# Reshaping a minibinder against an LRAT domain-containing protein

Our target is an LRAT domain-containing protein from Betaproteobacteria, or possibly one domain of it. The site we are looking at is built largely from loops, where leucines sit among charged and polar residues, together with a little strand and a mostly hydrophobic helical stretch.

Here is the target: MFFNIHPIRIVSRPKLTGLGEHWGVQLPDGNVAHLTPDGEHVVTFAEFAQGRPIKEIRRAAPEQRAQIMQRLTLSLQHRGPYRLLDRNCETYATWLLGETPQSPQVQGVIFLGLIAAFLRFA

And here is our starting minibinder, 77 residues long: SEDAAKKQLAISLFKPMYFKAEYLLKKAIEEGASEERIAKLRRNLRIIKALIDFAKKSDDVDAIDRENVKAEKEMED

Predicted complex (target, then binder):
Amino acid sequence: MFFNIHPIRIVSRPKLTGLGEHWGVQLPDGNVAHLTPDGEHVVTFAEFAQGRPIKEIRRAAPEQRAQIMQRLTLSLQHRGPYRLLDRNCETYATWLLGETPQSPQVQGVIFLGLIAAFLRFA
Amino acid sequence: SEDAAKKQLAISLFKPMYFKAEYLLKKAIEEGASEERIAKLRRNLRIIKALIDFAKKSDDVDAIDRENVKAEKEMED
């Protein structure tokens, strides 16, 4: 192989604030696509990591690679706003992988709210 | 209403951020962190408090989203 080809994967790092995790999608060339409050960006792995520990959340199947790259191209041509509940770094990463856009952080708060409501009325 | 539910969900996301920011500040003081880092953490705490206060008073979910984006950028600064 003439150069390293990385499996496409969702990666995370701690936010600079210490208040949660920031997600991105590592691409075959090793660069990372992510959505921030400033919009969609593709950055180097070092720029994404900012010297912080990286976690692999999950990998895309090799068969999904072309469609993921196509979704990335589309998103860079038609950039959208950052939204707390339904368009953030987590929903963008899951959408790029071809999943239902979702935010585990938001889903966790919804789930805890449902449990609290259930316990209150049970 | 849908907007009322979204507002409460946003507040429910912001409150744990506030408590974590308090914890980080407390730990930094206990560990003797620099004056610069302590000031940064105090600023983050004020930003999150203002965000929560704004969200409680607002009926406009899009305005809450804009305030959150502003807060995120300020804290990353």
């Amino acid at each position: 192989m003439f150069f390293n080809i990385h499996p496409i994967r969702i990666v995370s790092r701690p936010k600079l604030t210490g208040l949660g995790e920031h997600w991105g999608v590592q691409l075959p060339d090793g660069n990372v696509a992510h959505l921030t409050p400033d919009g969609e960006h593709v950055v180097t792995f070092a720029e994404f990591a900012q010297g912080r520990p990286i976690k692999e959340i999950r990998r895309a199947a090799p068969e999904q690679r072309a469609q993921i790259m196509q979704r990335l191209t589309l998103s860079l041509q038609h950039r959208g706003p950052y939204r707390l509940l339904d368009r953030n770094c987590e929903t963008y990463a899951t959408w790029l992988l071809g999943e239902t856009p979702q935010s585990p952080q938001v889903q966790g708060v919804i789930f805890l709210g449902l449990i609290a409501a259930f316990l209150r009325f049970a | 209403s849908e907007d009322a539910a979204k507002k409460q969900l946003a507040i429910s996301l912001f409150k744990p951020m506030y408590f974590k920011a308090e914890y980080l500040l407390k730990k930094a003081i206990e560990e003797g962190a620099s004056e610069e880092r302590i000031a940064k953490l105090r600023r983050n705490l004020r930003i999150i408090k203002a965000l929560i206060d704004f969200a409680k008073k607002s009926d406009d979910v899009d305005a809450i989203d804009r305030e959150n984006v502003k807060a995120e950028k300020e804290m990353e600064d």

The binder's first helix lies against target L19, L84 and L85 and the helical patch around V109. Its third helix meets more polar loop residues, including target K15, D38, Y82 and R83.

All the structures here are computed, and every verdict on binding is a prediction from a modelled interface, not a measurement. We compare each mutant with the parent sequence, meaning the best design up to that point.

## K20→R and K73→R

We begin with two binder lysines: K20 in the first helix rests on target L19, and K73 in the third touches target P37 and forms a salt bridge with D38. Turning both into arginine makes predicted binding weaker. R20 adds a hydrogen bond to the backbone of target G18, while R73 keeps the salt bridge but stops packing against P37 and D38. That lost packing may be the cost, though we cannot separate the two changes.

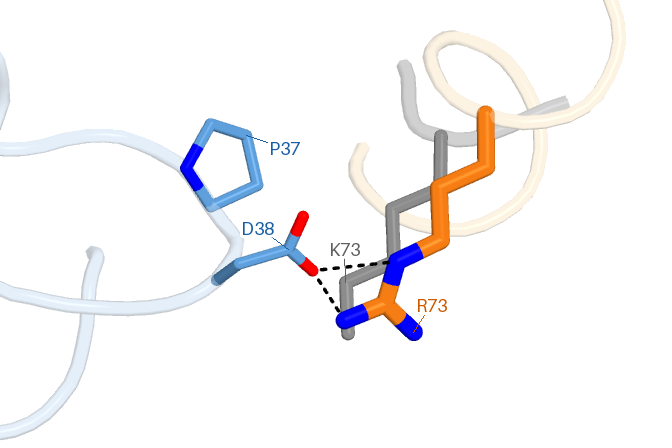
K73→R beside target P37 and D38, with the old side chain in gray, the new one in orange and target residues in blue. In every panel, a dashed line is a polar contact in that particular model; the text follows the consensus of the predictions, so the two can differ.

## K73→Y

Now K73 alone, the partner of target P37 and D38, becomes tyrosine. With this change, the modelled binder appears to bind less tightly. Y73 leans on D38 and binder V69 picks up P37, but the salt bridge is gone. Taken with the arginine, this suggests that the spot suits lysine's combination of charge and packing.

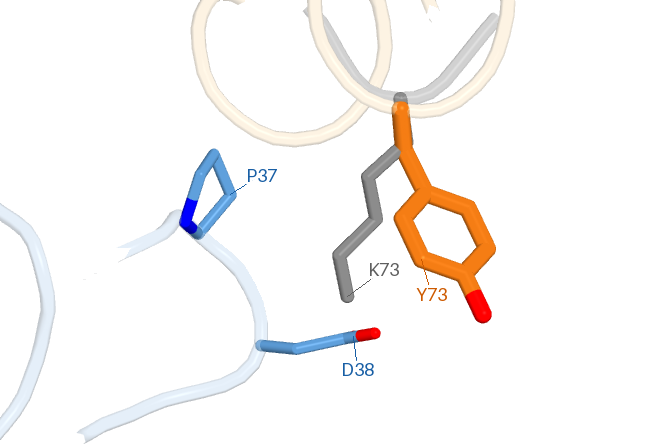
K73→Y with target P37 and D38.

## L13→Y and A21→V

In the first helix, L13 sits among target L84, Q105, V106 and V109, and A21 touches target L19. There is reason to expect that tyrosine and valine here make binding stronger, so both enter the parent sequence.

Y13 trades Q105 for target I110, and V21 stays on L19. Binder P16, M17 and V69 gain contacts with target V109, L19 and P37 respectively, while binder L9 leaves V109 and D62 loses its salt bridge to target R83. The larger side chains plausibly fit this hydrophobic surface better, but the credit belongs to the pair.

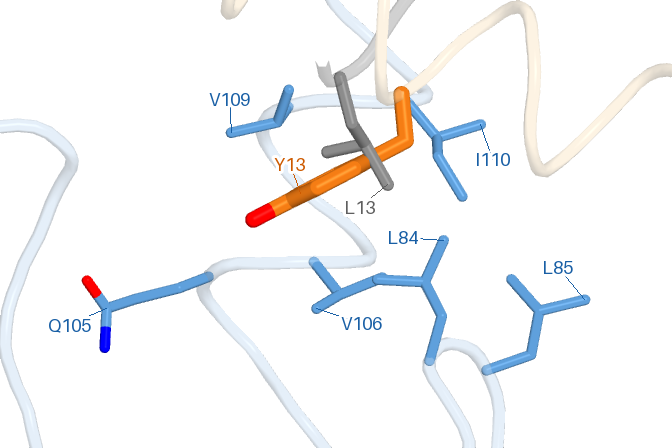
L13→Y among target L84, L85, Q105, V106, V109 and I110.

## V21→Y and E76→L

The new V21 rests on target L19, and E76, in the binder's tail, on target L16. Changing them to tyrosine and leucine is predicted to make binding much weaker. Y21 keeps L19 and hydrogen-bonds to the backbone of target T17, and L76 touches both L16 and T17. Binder E72 loses its hydrogen bond and packing with target Y82, but these mixed gains and losses do not explain so large a drop.

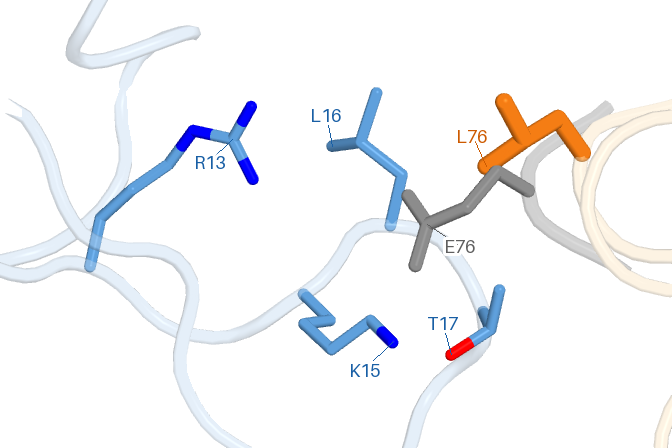
E76→L with target R13, K15, L16 and T17.

## S12→P and V21→A

S12, in the first helix, only grazes target V109 and I110, while V21 lies against target L19. With proline and alanine in their places, the binder is expected to hold on far less tightly. No reliable bound arrangement emerges. Proline lacks the backbone hydrogen that a helix uses, so it may distort this one, and alanine offers L19 less surface.

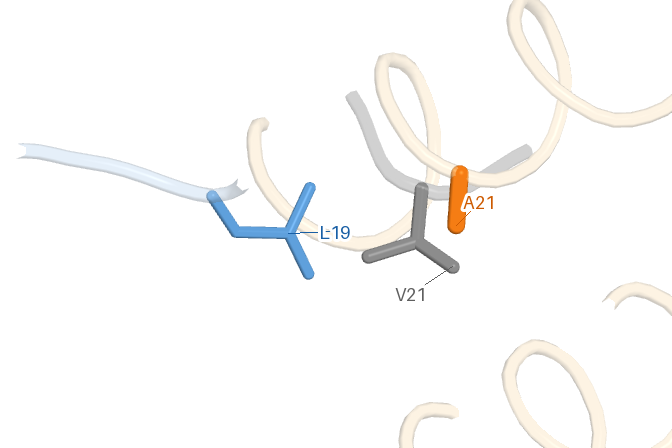
V21→A next to target L19.

## S12→A and D77→W

Here S12, at the edge of target V109 and I110, becomes alanine, and the terminal D77, which just brushes target L16, becomes tryptophan. We have reason to expect stronger binding, and both changes join the parent sequence.

A12 now meets target L114. W77 lies against target R13, H22, T36 and P37, and its backbone hydrogen-bonds to R13 and to the backbone of L16. A broad ring probably anchors the tail, although alanine, which suits both a helix and a greasy neighbour, may contribute too. Binder E72 again loses target Y82, so that loss need not be damaging.

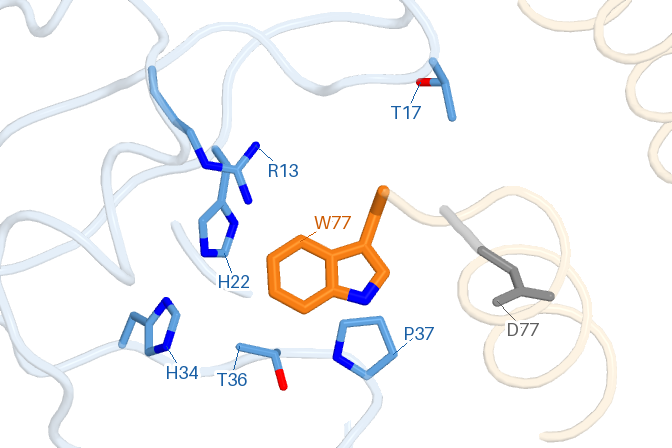
D77→W, with the old binder laid onto the new pose, among target R13, T17, H22, H34, T36 and P37.

## K6→V

Early in the first helix, K6 lies against target L85. Valine here makes computed binding much weaker. V6 still touches L85, so the contacts leave this unexplained. Perhaps a short, branched side chain covers the leucine less well than lysine's long one, or sits less comfortably in a helix.

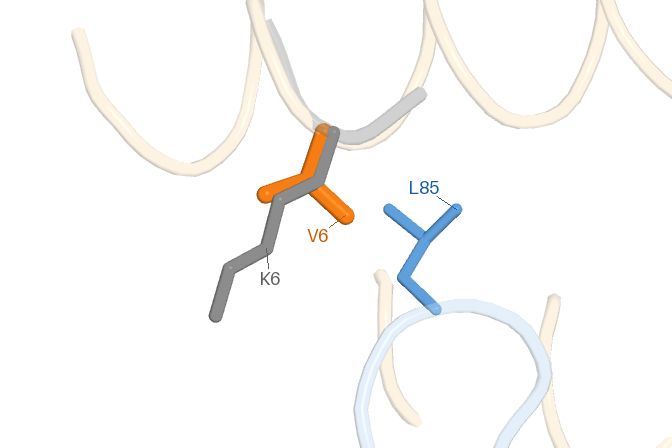
K6→V beside target L85.

## L24→S and D65→G

L24, in the first helix, skims target T17 and G18. D65, in the third, rests on target R83 and hydrogen-bonds to the backbone of L84. With serine and glycine, the binder appears in the prediction to bind far less tightly, and its placement becomes uncertain. Glycine removes the aspartate side chain and tends to loosen helices, which makes it a plausible cause, though it is not tested alone.

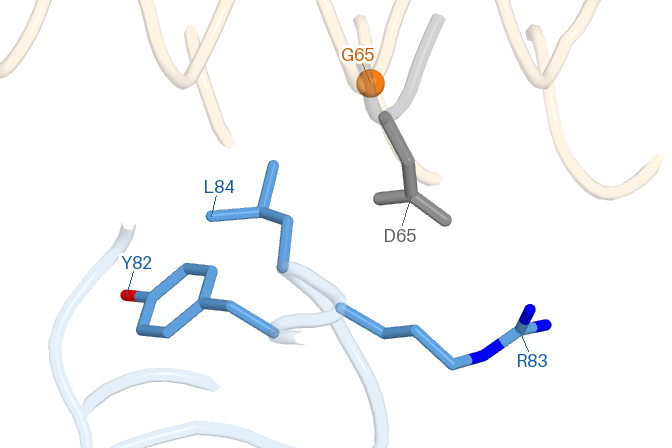
D65→G with target Y82, R83 and L84.

## A10→I and L24→T

Both of these first-helix residues make only glancing contact, A10 with target L84 and L24 with target T17 and G18. There is reason to expect that isoleucine and threonine leave binding about the same, and the parent sequence stays. I10 reaches target L84 and L85, while T24 has no consistent partner. A gain may offset a loss, or neither change may matter much.

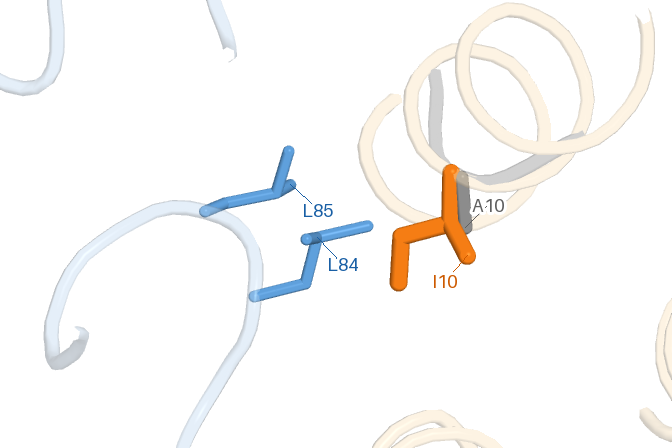
A10→I beside target L84 and L85.

## F14→V

One helical turn past position 10, binder F14 presses on target L84. Valine in its place makes predicted binding much weaker, with no dependable picture of the complex. The likely reason is that valine is too short to replace the ring's hydrophobic packing.

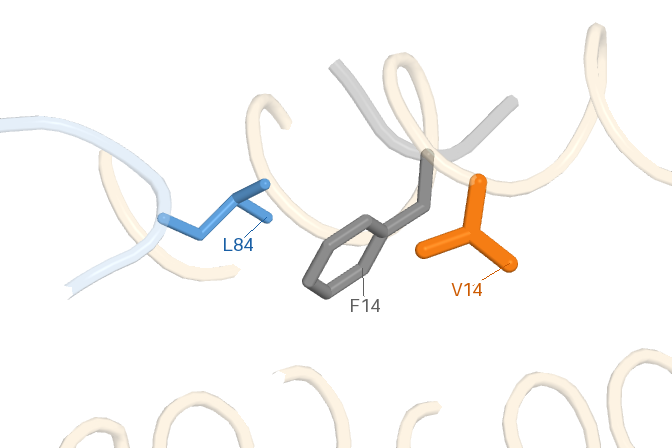
F14→V next to target L84.

## V21→A and E72→N

V21 covers target L19, and E72, in the third helix, forms a salt bridge with target K15 and touches P37. With alanine and asparagine, the binder is predicted to bind far less tightly and cannot be placed with confidence. We have trimmed a hydrophobic side chain and removed a charge, and either could be responsible. Both mutants carrying V21→A fare badly, but each has a second change.

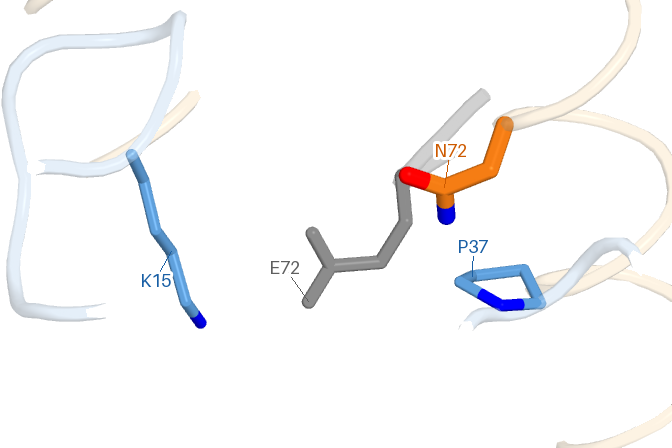
E72→N with target K15 and P37.

## L24→I and E72→R

This time E72, the partner of target K15, becomes arginine, and L24, on the fringe of target T17 and G18, becomes isoleucine. We should expect much weaker binding. I24 only brushes T17. R72 touches target P37 and Y82 but brings a positive charge close to K15. That repulsion probably outweighs the contacts gained elsewhere, from binder K20 to the G18 backbone and from binder E76 to target L16.

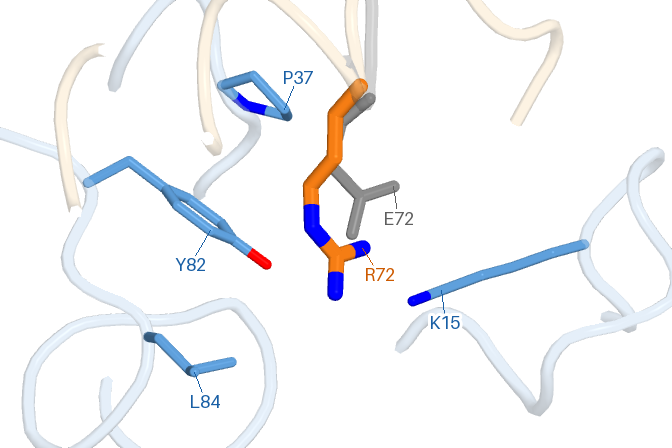
E72→R among target K15, P37, Y82 and L84.

## Y13→D and W77→L

Binder Y13 lies among target L84, V106, V109 and I110, and W77 against target R13, H22, T36 and P37. Replacing them with aspartate and leucine makes modelled binding much weaker, and leaves no trustworthy arrangement to inspect. Burying a charge among hydrophobic residues is presumably costly, and leucine lacks tryptophan's flat surface, but we cannot apportion the loss.

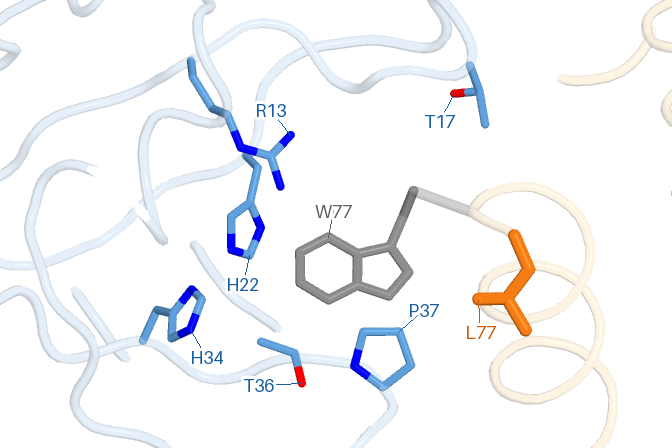
W77→L, with the mutant laid onto the earlier design's pose, among target R13, T17, H22, H34, T36 and P37.

## K6→Y and V69→M

K6 touches target L85, and V69, in the third helix, sits against target P37 and Y82. With tyrosine and methionine, the computed binder appears to bind far less tightly. Its position on the target is unresolved, so crowding by the larger side chains is only a guess.

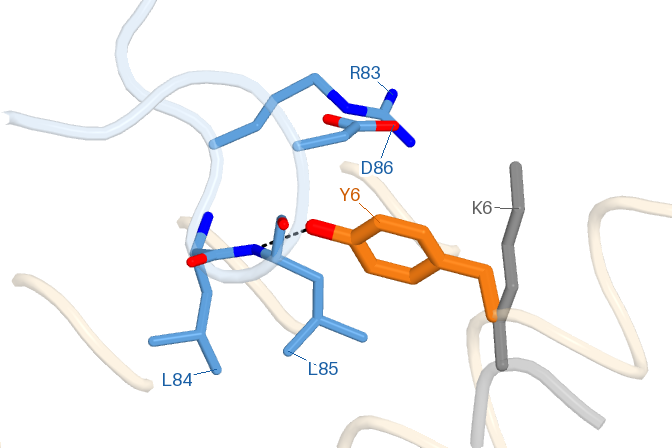
K6→Y with target R83, L84, L85 and D86.

## P16→K and E72→K

Binder P16 brings the first helix up against target V109 and G113, while E72 pairs with target K15. There is reason to expect that lysine at both positions makes binding much weaker. The model settles on no convincing complex. One lysine would probably crowd a close, nonpolar contact, and the other would face a like charge, as arginine does at position 72.

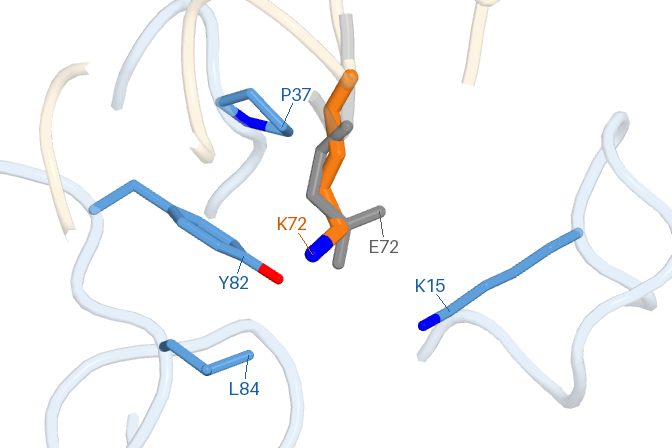
E72→K among target K15, P37, Y82 and L84.

## K6→L and W77→S

These changes sit at opposite ends of the chain, with K6 on target L85 and W77 on target R13, H22, T36 and P37. Leucine and serine make predicted binding much weaker. L6 hardly reaches L85, and S77 merely grazes target L16. Binder E76 gains hydrogen bonds to the backbone of target L16 and T17, but these apparently cannot make up for the lost contacts.

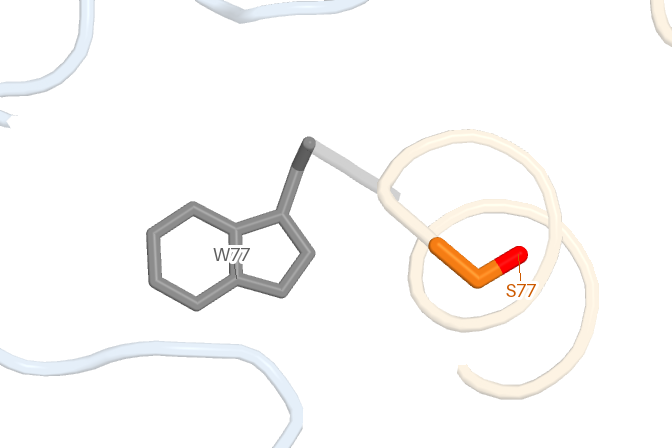
W77→S, with the old binder laid onto the new pose and no target residues drawn.

## F14→W

We return to F14, on target L84, and enlarge its ring. With tryptophan, the modelled binder appears to bind less tightly. W14 keeps L84, and binder Y13, N68 and E72 gain contacts with target L85, L84 and Y82 respectively. However, binder K6 and L9 come off L85, and D65 loses its hydrogen bond to the L84 backbone. The extra bulk seems to shift how this loop is held, so phenylalanine looks a better size than valine or tryptophan.

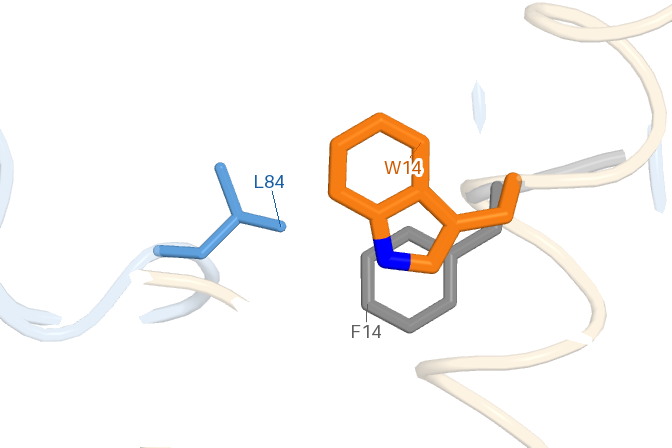
F14→W next to target L84.

## A10→M

Now A10, which scarcely reaches target L84, becomes methionine. There is reason to expect that this makes binding stronger, and the mutant becomes the parent sequence. M10 settles against both target L84 and L85, and here we can credit a single change. Isoleucine reaches the same leucines without a predicted gain, so methionine's flexibility or greater ease in a helix may matter, although the accompanying L24→T clouds that comparison.

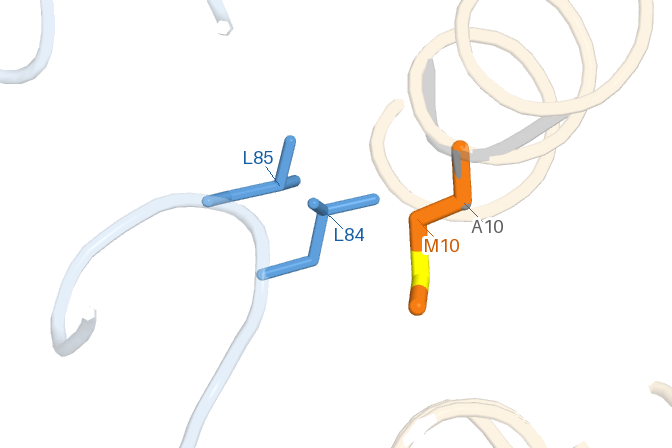
A10→M beside target L84 and L85.

## L9→I and E76→L

In the first helix, L9 spans target L85 and I110, while the tail's E76 lightly touches target L16 and T17. Isoleucine and leucine make computed binding much weaker. I9 retains only I110, and L76 just brushes L16. Binder A12 also loses target L114, and Y13 loses target V106 and V109. Branching near the backbone may unseat the helix, but E76→L appears in two poor mutants and could share the blame.

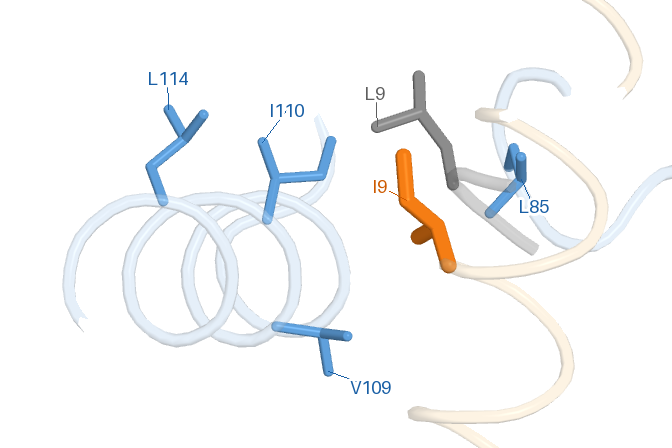
L9→I among target L85, V109, I110 and L114.

## The resulting design and what the target wants

Our best design carries A10→M, S12→A, L13→Y, A21→V and D77→W. It has a confidently modelled interface and is predicted to bind far more strongly than the starting design.

Here is its sequence: SEDAAKKQLMIAYFKPMYFKVEYLLKKAIEEGASEERIAKLRRNLRIIKALIDFAKKSDDVDAIDRENVKAEKEMEW

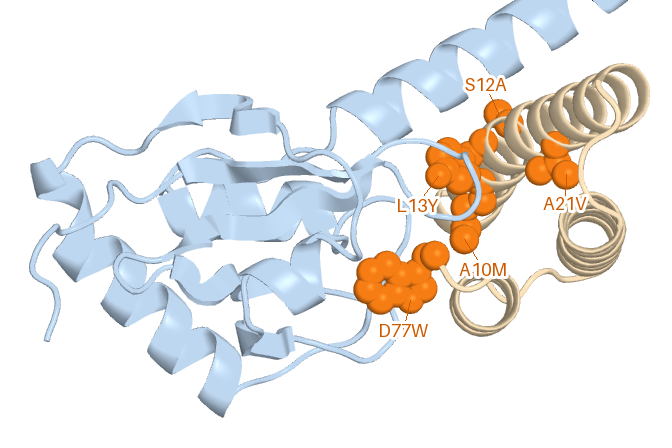
The whole final complex, with the target in pale blue, the binder in pale orange and side chains that differ from the start as orange spheres.

So what do the predictions favor? Along the binder's first helix, they favor a closely fitted hydrophobic face. Target L84 and L85 take the long chain of K6, leucine at 9, flexible methionine at 10 and phenylalanine at 14. The target's helical patch takes compact A12 and P16 with aromatic Y13, and target L19 takes M17, K20 and a modest valine at 21.

Along the third helix, they favor polar complementarity around a small hydrophobic V69: aspartate at 65 for the backbone of target L84, a negative charge at 72 for target K15, and lysine at 73 for target D38. At position 77, they favor a large aromatic ring against target R13, H22, T36 and P37.

They argue against a positive charge at 72, charges facing the hydrophobic patch, new prolines or glycines in the helices, resizing F14, replacing K6 and shrinking W77. The evidence is most direct at binder positions 6, 10, 14 and 73, which are changed singly. Elsewhere, these preferences are inferred from paired changes and modelled contacts.